Student: The target is the molybdopterin synthase sulfur carrier subunit from Nitrospirota: MAQVKLFGMLKTLVAGVNILDMPLADGAQVKDLVDALYVQYPTLGELLRQKKVVVSVNQEIAHWETTLAESDEIALLPPFAGGA

The starting binder is an antibody Fv: VH: QVQLQQSDAELVKPGASVKISCKASGYDFDYIRMHWVKQKPEQGLEWIGYIDTSNGGTKYNEKFKGKATLTADKSSSTAYMQLNSLTSEDSAVYFCKMGLAGYWGQGTTLTVSS VL: DIVMTQSQKFMSTSLGNRVSVTCKASQNVGELLAWFQQKPGQSPKTLIYSASKRVSGVPDRFTGSGSGTDFTLTINNVQSEDLAEYFCQQTKSSPYTFGGGTKLEIK

Folding the sequences together gives this model.
């Protein structure tokens, strides 16, 4: 199970949970994680698809094609205040 | 509201090829992993493969290598599956499907008949 | 290939009852299993993914359980609109294989 950490207001989009346990298929990528989050949490998934929520993998901004391992540190970071 | 709209039913002769389309709307096509599934009443559901619409990367069920070819066109937000050298065993309903737990197209019925 | 087996091809029940649809994998798939509902004349609809995680908008009377090789979809308080065929699919490794389906009939 990979752990997906949520920060700030994002927790309200998943009923207050700050960590989601996500099983990963063989060869899973960030895009697969986003698709899974979309079907369970549509508001969070939509923000991810609009790139209003940043995905971090091992403390680096991840690309959608980034391959995931269950040992990876995965974080979802909220949008910044005051921006466009 | 994500929608996957597939092309109309096809009636084709053995030995021909067909290209089934799946147009996505209500979602950013650039990051879709589009899966394709075959359904026959007595044989159930079979996973054919997927295409990553961002870069054209594919993965196939070994059973369908050489039978199916998956492509995508970002400019029209459309994924395609071409089926070659058709036989009666290829008669089925074919679905496109977005993601692991995502939305399904309405299906395209293919009938291969002499 | 991982073989997915749904040993019950047909089930019949009455409104309000509880039914359980089973699915067995030939190899350990962890929790990487999805359940689909297909009503007559329609395309499949995803109900459950990751063995127990309900898709948004799916009624809570649908629950998934199990891990490894043995999985169950439970439908509590069966409603008339639950008349459908139910399929499992392992999502651990390609080819992502499906079970043979279980048709649920409502009396």
């Amino acid at each position: 199970m990979a752990q997906v950490k949520l920060f700030g207001m994002l927790k309200t989009l998943v009923a207050g949970v700050n960590i989601l346990d996500m099983p990963l298929a063989d060869g899973a990528q960030v895009k697969d994680l986003v698709d899974a989050l979309y079907v369970q949490y549509p508001t969070l998934g939509e923000l991810l698809r609009q790139k209003k929520v940043v995905v971090s993998v091992n403390q680096e901004i991840a690309h959608w094609e980034t391959t995931l391992a269950e040992s990876d540190e995965i974080a979802l970071l909220p949008p910044f205040a005051g921006g466009a | 509201q994500v929608q996957l709209q597939q092309s109309d039913a096809e009636l084709v002769k053995p030995g021909a090829s067909v290209k089934i389309s799946c147009k996505a709307s209500g979602y950013d096509f650039d990051y879709i992993r589009m899966h394709w599934v075959k359904q026959k009443p007595e044989q159930g559901l079979e996973w054919i493969g997927y295409i990553d619409t961002s870069n054209g990367g594919t993965k196939y069920n070994e059973k369908f290598k050489g039978k199916a070819t998956l492509t995508a066109d970002k400019s029209s937000s459309t994924a395609y599956m071409q089926l070659n050298s058709l036989t009666s065993e290829d008669s089925a309903v074919y679905f496109c499907k977005m993601g692991l737990a995502g939305y399904w197209g309405q299906g395209t019925t293919l009938t291969v008949s002499s | 290939d991982i073989v997915m087996t749904q040993s019950q091809k047909f089930m019949s029940t009455s409104l309000g009852n509880r039914v359980s649809v089973t699915c067995k994998a030939s190899q350990n798939v962890g929790e990487l299993l999805a359940w689909f509902q297909q009503k007559p004349g329609q395309s499949p609809k995803t109900l459950i993914y990751s063995a127990s995680k309900r898709v948004s908008g799916v009624p809570d009377r649908f629950t998934g359980s199990g891990s490894g090789t043995d999985f169950t979809l439970t439908i509590n308080n069966v409603q008339s609109e639950d008349l459908a065929e139910y399929f499992c699919q392992q999502t651990k490794s390609s080819p992502y294989t499906f079970g043979g389906g279980t048709k649920l009939e409502i009396k």

Where is the site?

Tutor: It covers the target's loop from Pro23 to Gln29 and helical residues from Lys31 to Pro42, with Met1, Asp21, Arg49, Trp64 and Glu65 also taking part. Numbering runs sequentially along each chain, including the antibody's. Every structure and effect on binding here is computed rather than measured.

Student: Is the first step, heavy-chain G99Y, likely to hurt the interaction?

Tutor: Yes, it is predicted to hurt. The replacement puts a large aromatic ring in CDR-H3, where glycine has no side chain. Neither design has a reliable placement on the target, so contacts cannot explain the result. The start remains the best design so far.

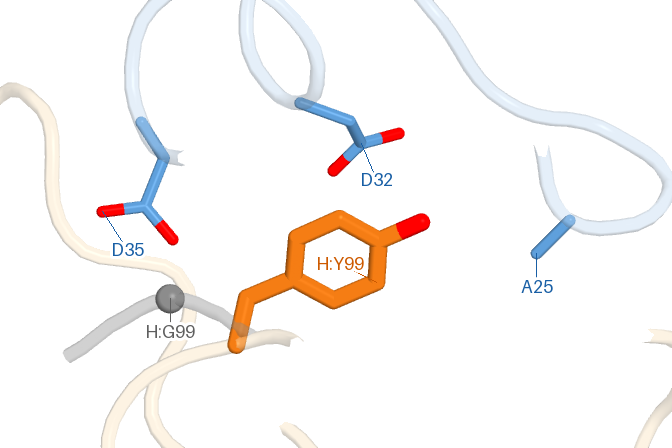
Heavy-chain G99Y, with the old residue gray, the new one orange, and target Ala25, Asp32 and Asp35 blue. Here and below, any dashes link polar atoms that lie close in one sampled model; the text counts only contacts that most of the models share.

Student: Is binding better after light-chain L32M, or not?

Tutor: Not better; predicted binding is about the same. This CDR-L1 replacement trades a branched hydrophobic side chain for a flexible one of similar size. The binding geometry is still uncertain, and leucine stays.

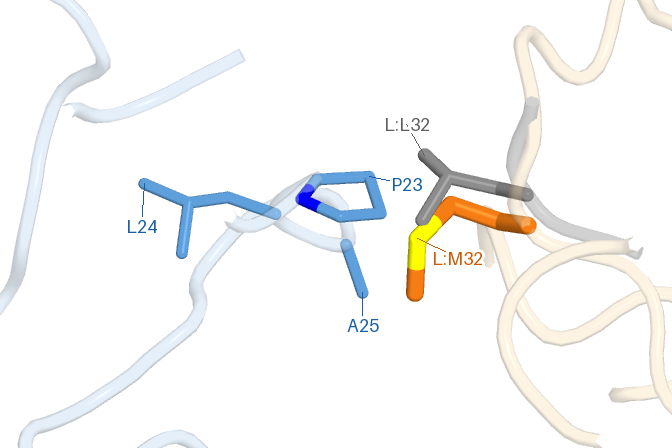
Light-chain L32M with target Pro23, Leu24 and Ala25.

Student: Does heavy-chain Y27D weaken binding?

Tutor: No, it strengthens predicted binding, and the antibody now has a pose definite enough to describe. The contacts don't explain the gain: the new aspartate in CDR-H1 lies near target Glu46, and two negative charges would normally repel. Y27D is carried forward in the best design so far.

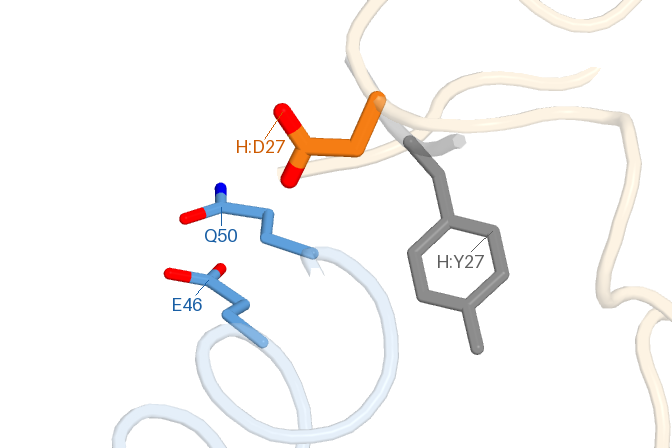
Heavy-chain Y27D with target Glu46 and Gln50, the old binder overlaid on the new pose.

Student: True or false: heavy-chain D52R strengthens binding to the target.

Tutor: False; modelled binding gets much weaker. Heavy-chain Asp52 in CDR-H2 rests against target Lys31 and forms a salt bridge with it. With arginine, no dependable pose emerges, probably because a longer, positive side chain turns that attraction into repulsion. Aspartate is kept.

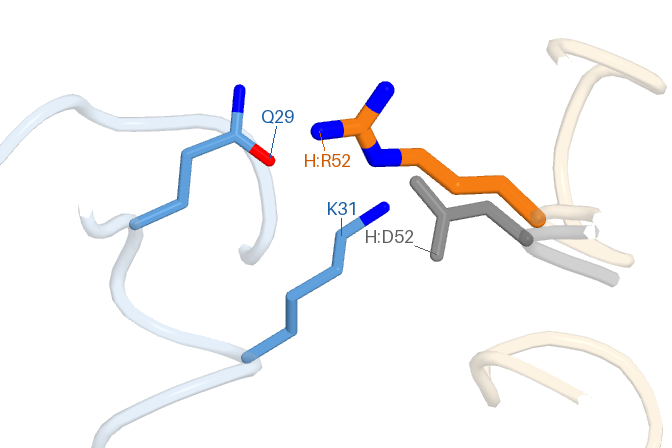
Heavy-chain D52R overlaid on the earlier pose, with target Gln29 and Lys31.

Student: Would light-chain L32G be considered an affinity-maturing change?

Tutor: No, it sharply erodes predicted affinity. In the best design so far, light-chain Leu32 lies against target Pro23, Leu24 and Ala25. Glycine leaves the placement uncertain, plausibly because it offers that loop no side chain and makes CDR-L1 more flexible. Leucine stays.

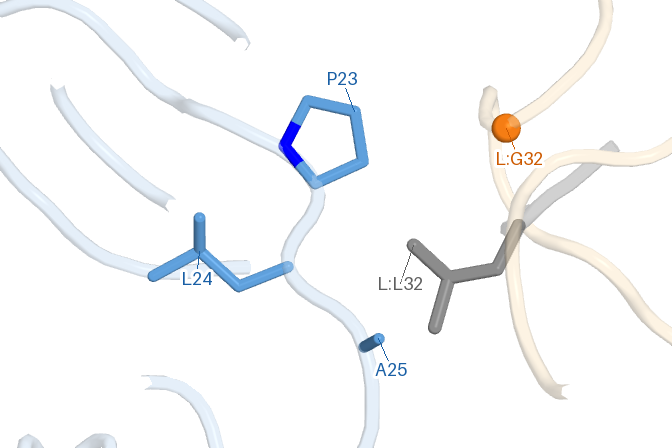
Light-chain L32G with target Pro23, Leu24 and Ala25.

Student: Would the antibody bind better or worse after light-chain S93L?

Tutor: Much worse, according to the prediction. Light-chain Ser93 in CDR-L3 sits against target Asp26, while the leucine variant has no clear pose. A bulkier, nonpolar group may be a poor neighbour for a carboxylate that needs water or polar partners. Serine is retained.

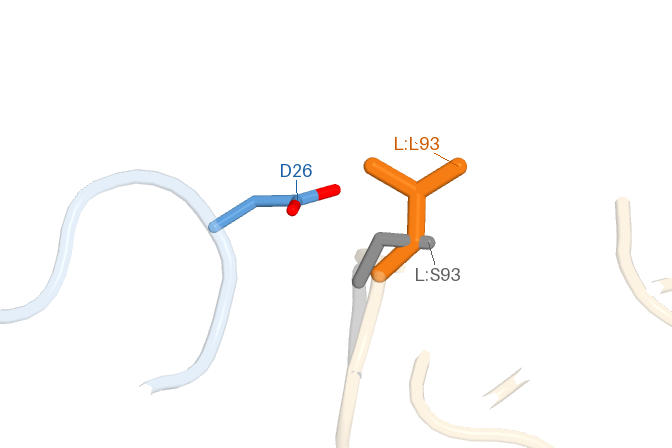
Light-chain S93L overlaid on the earlier pose, with target Asp26.

Student: Is heavy-chain Y31T likely to hurt the interaction?

Tutor: No, the computed interaction stays about the same. Heavy-chain Tyr31 in CDR-H1 hydrogen-bonds to target Lys51 and leans on both Lys51 and Trp64. Threonine loses Lys51 but touches target Arg49 and Trp64, and elsewhere light-chain Lys92 gains contact with target Asp26. These gains and losses may cancel. With no clear benefit, tyrosine stays.

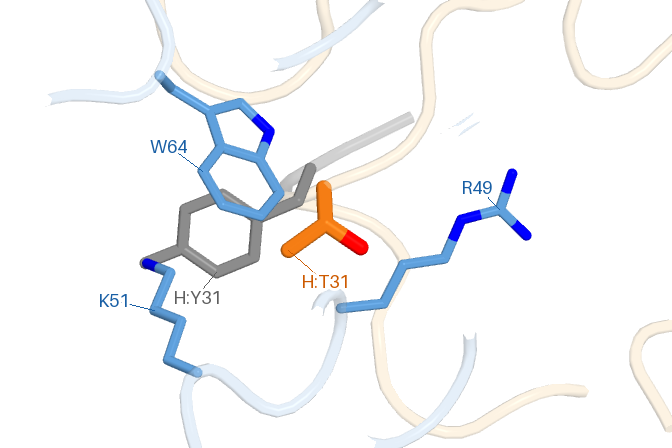
Heavy-chain Y31T with target Arg49, Lys51 and Trp64.

Student: Is binding better after heavy-chain G99L, or not?

Tutor: It is predicted to be far worse. Heavy-chain Gly99 only grazes target Asp35, yet with leucine the antibody cannot be placed reliably. Since tyrosine also does harm here, CDR-H3 may lack room for a large side chain, or need a backbone shape that glycine allows. Glycine remains.

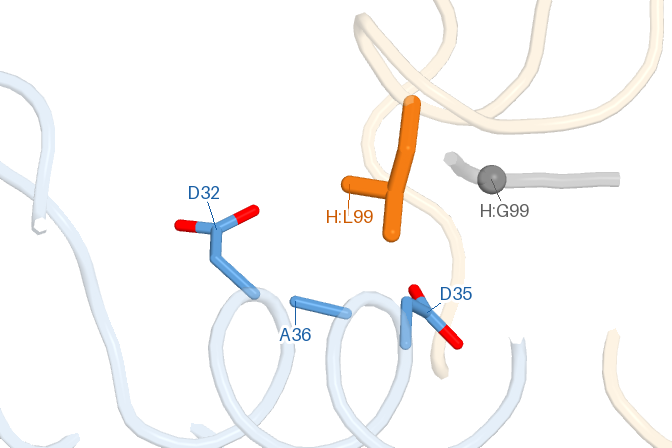
Heavy-chain G99L with target Asp32, Asp35 and Ala36.

Student: Does light-chain Y49K weaken binding?

Tutor: Yes, greatly, in the prediction. Light-chain Tyr49 is a framework residue, but it lies against target Ala36, Val39 and Gln40, and hydrogen-bonds to Gln40 and the Ala36 backbone. Lysine yields no trustworthy pose. Putting a charge against this largely nonpolar patch of helix is probably costly, and the replacement is dropped.

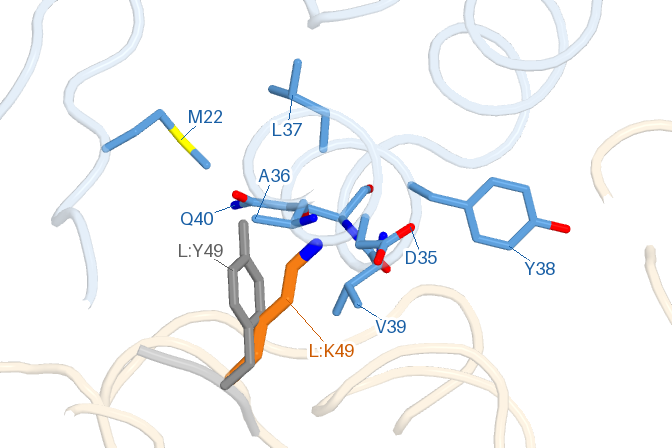
Light-chain Y49K overlaid on the earlier pose, with target Met22 and Asp35 through Gln40.

Student: True or false: heavy-chain A101D strengthens binding.

Tutor: False; binding is expected to get much weaker. Heavy-chain Ala101 in CDR-H3 makes a hydrophobic contact with target Val39. With aspartate the pose becomes uncertain, perhaps because the carboxylate would have to shed water beside a valine that offers nothing polar in return. Alanine stays.

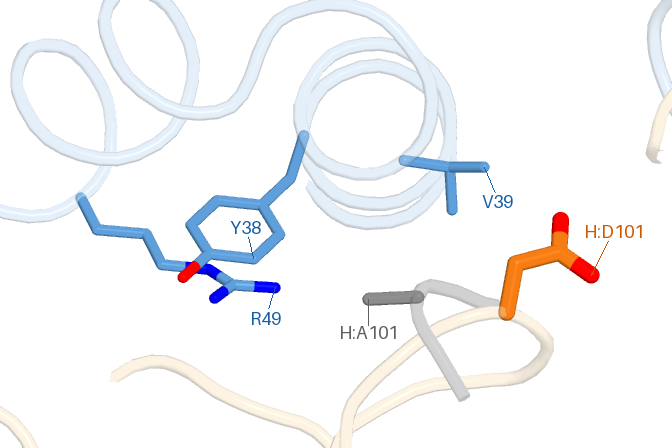
Heavy-chain A101D overlaid on the earlier pose, with target Tyr38, Val39 and Arg49.

Student: Would light-chain S93D count as affinity maturation?

Tutor: No, computed affinity falls steeply. Serine touches target Asp26, and aspartate in its place gives no settled pose. Charge repulsion is a likely contributor, but leucine fares badly too, so the position may need something both small and uncharged. Serine is kept again.

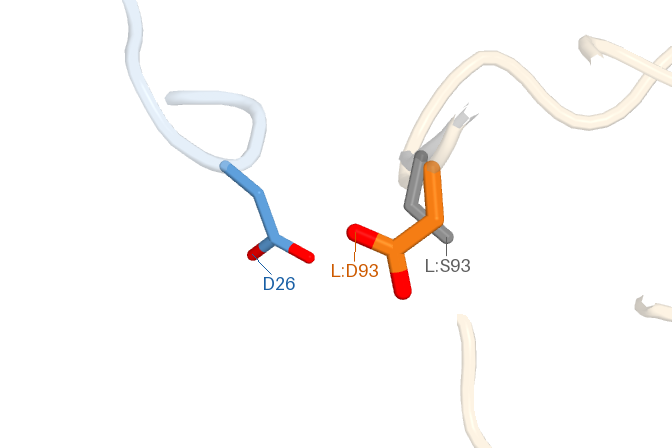
Light-chain S93D overlaid on the earlier pose, with target Asp26.

Student: Would the antibody bind better or worse after light-chain Y49I?

Tutor: Far better, by prediction. Isoleucine keeps contact with target Ala36 and Gln40, while giving up both of tyrosine's hydrogen bonds and its contact with Val39. Those losses alone don't explain a gain. A compact hydrophobic side chain may seat better against the helix than either the large ring or a charged lysine. Light-chain Y49I joins heavy-chain Y27D in the best design so far.

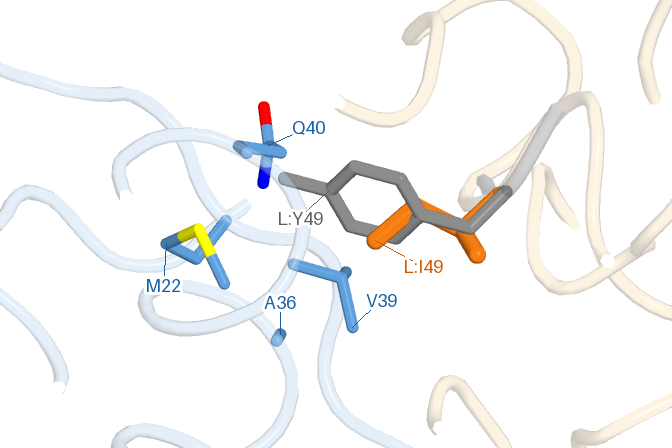
Light-chain Y49I with target Met22, Ala36, Val39 and Gln40.

Student: Is light-chain L32Y likely to hurt the interaction?

Tutor: Yes, it is predicted to hurt badly. Leucine still rests on target Pro23, Leu24 and Ala25, whereas tyrosine leaves the complex poorly defined. The ring may be too large for this spot. Together with glycine and methionine, that suggests a preference for medium size. The replacement is not kept.

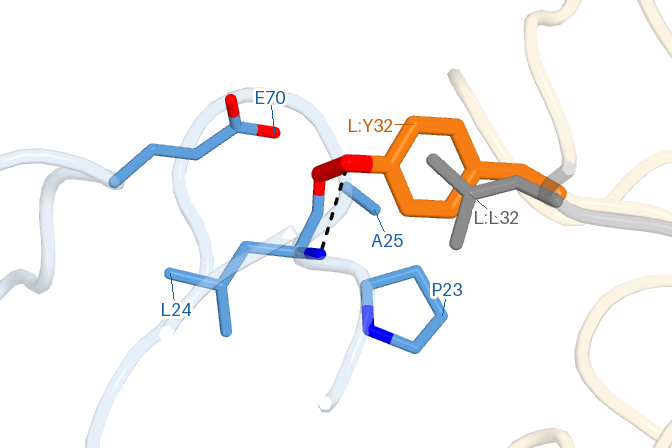
Light-chain L32Y with target Pro23, Leu24, Ala25 and Glu70.

Student: Is binding better after light-chain K92Y, or not?

Tutor: No, modelled binding is far worse. Light-chain Lys92 in CDR-L3 lies against target Asp26, with a salt bridge and a hydrogen bond between their backbones. Tyrosine only brushes target Ala25 and Asp26. Elsewhere, light-chain Ser93 loses its contact with target Asp26, and heavy-chain Asp52 comes near the similarly charged target Glu65. Heavy-chain Arg33 no longer sits close to the positive target Lys31, but that relief apparently cannot offset the lost grip on the loop. Lysine stays.

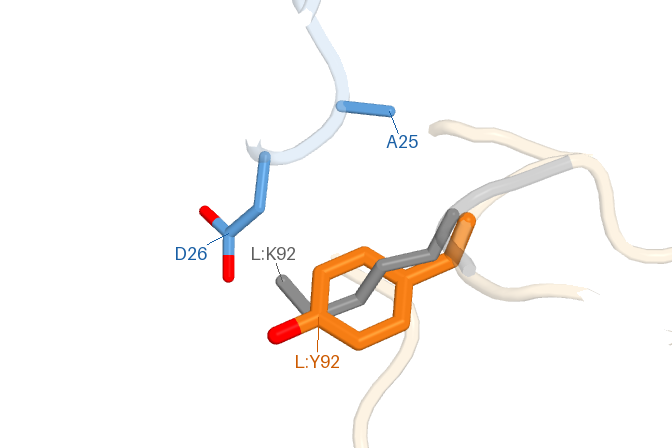
Light-chain K92Y with target Ala25 and Asp26.

Student: Does light-chain L32N weaken binding?

Tutor: No, it is predicted to strengthen it. Where leucine lies against target Pro23, Leu24 and Ala25, asparagine keeps the Ala25 contact and hydrogen-bonds to the backbone of Leu24 and Ala25. It is close to leucine in size, so it probably fits the same space while its amide satisfies exposed backbone groups. L32N is carried forward.

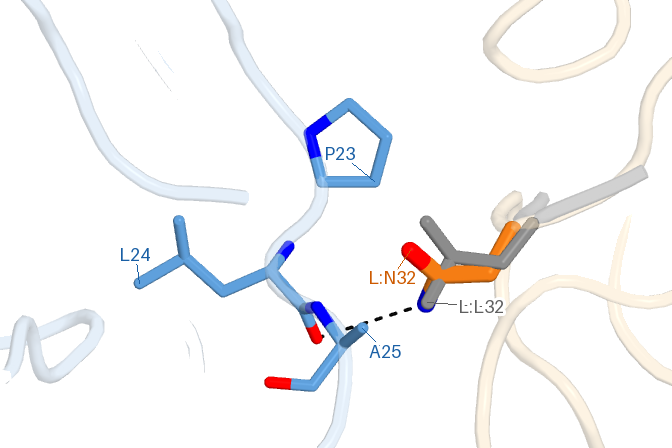
Light-chain L32N with target Pro23, Leu24 and Ala25.

Student: Which design is best overall?

Tutor: The one with heavy-chain Y27D and light-chain L32N/Y49I. Its predicted binding is far better than the start's, though confidence in its interface is only moderate. Its sequence is: VH: QVQLQQSDAELVKPGASVKISCKASGDDFDYIRMHWVKQKPEQGLEWIGYIDTSNGGTKYNEKFKGKATLTADKSSSTAYMQLNSLTSEDSAVYFCKMGLAGYWGQGTTLTVSS VL: DIVMTQSQKFMSTSLGNRVSVTCKASQNVGENLAWFQQKPGQSPKTLIISASKRVSGVPDRFTGSGSGTDFTLTINNVQSEDLAEYFCQQTKSSPYTFGGGTKLEIK

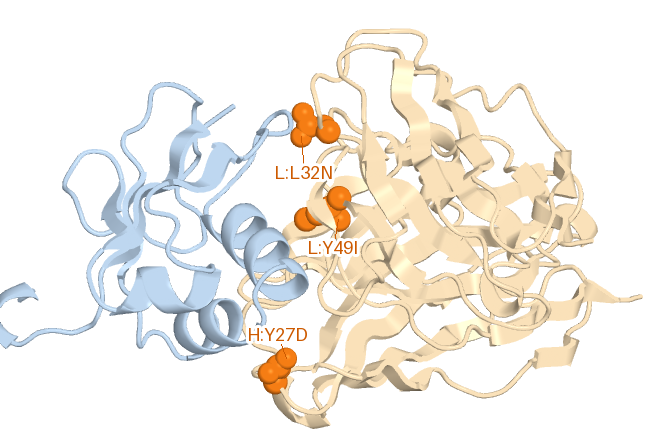
The whole final complex, with the target pale blue, the binder pale orange, and the side chains of heavy-chain Y27D and light-chain L32N/Y49I as orange spheres.

Student: What does this target want from a binder?

Tutor: Along the target's loop, the predictions favor polar partners: a medium-sized amide at light-chain 32 for the backbone of Leu24 and Ala25, and light-chain Lys92 with a small, neutral Ser93 for Asp26.

On the target's helix, they favor compact hydrophobic side chains, with light-chain Ile49 against Ala36 and Gln40, and heavy-chain Ala101 against Val39. Heavy-chain Asp52 supplies a negative partner for target Lys31. Heavy-chain Arg33 pairs with target Asp32, and heavy-chain Met98 and Tyr103 touch target Tyr38, though no step tests those three. Heavy-chain Asp27 is also favored, for reasons the contacts leave open, while heavy-chain 31 accepts tyrosine or threonine.

The predictions argue against bulk at heavy-chain 99, arginine at heavy-chain 52 and aspartate at heavy-chain 101. In the light chain, they disfavor glycine or tyrosine at 32, lysine at 49, tyrosine at 92, and leucine or aspartate at 93.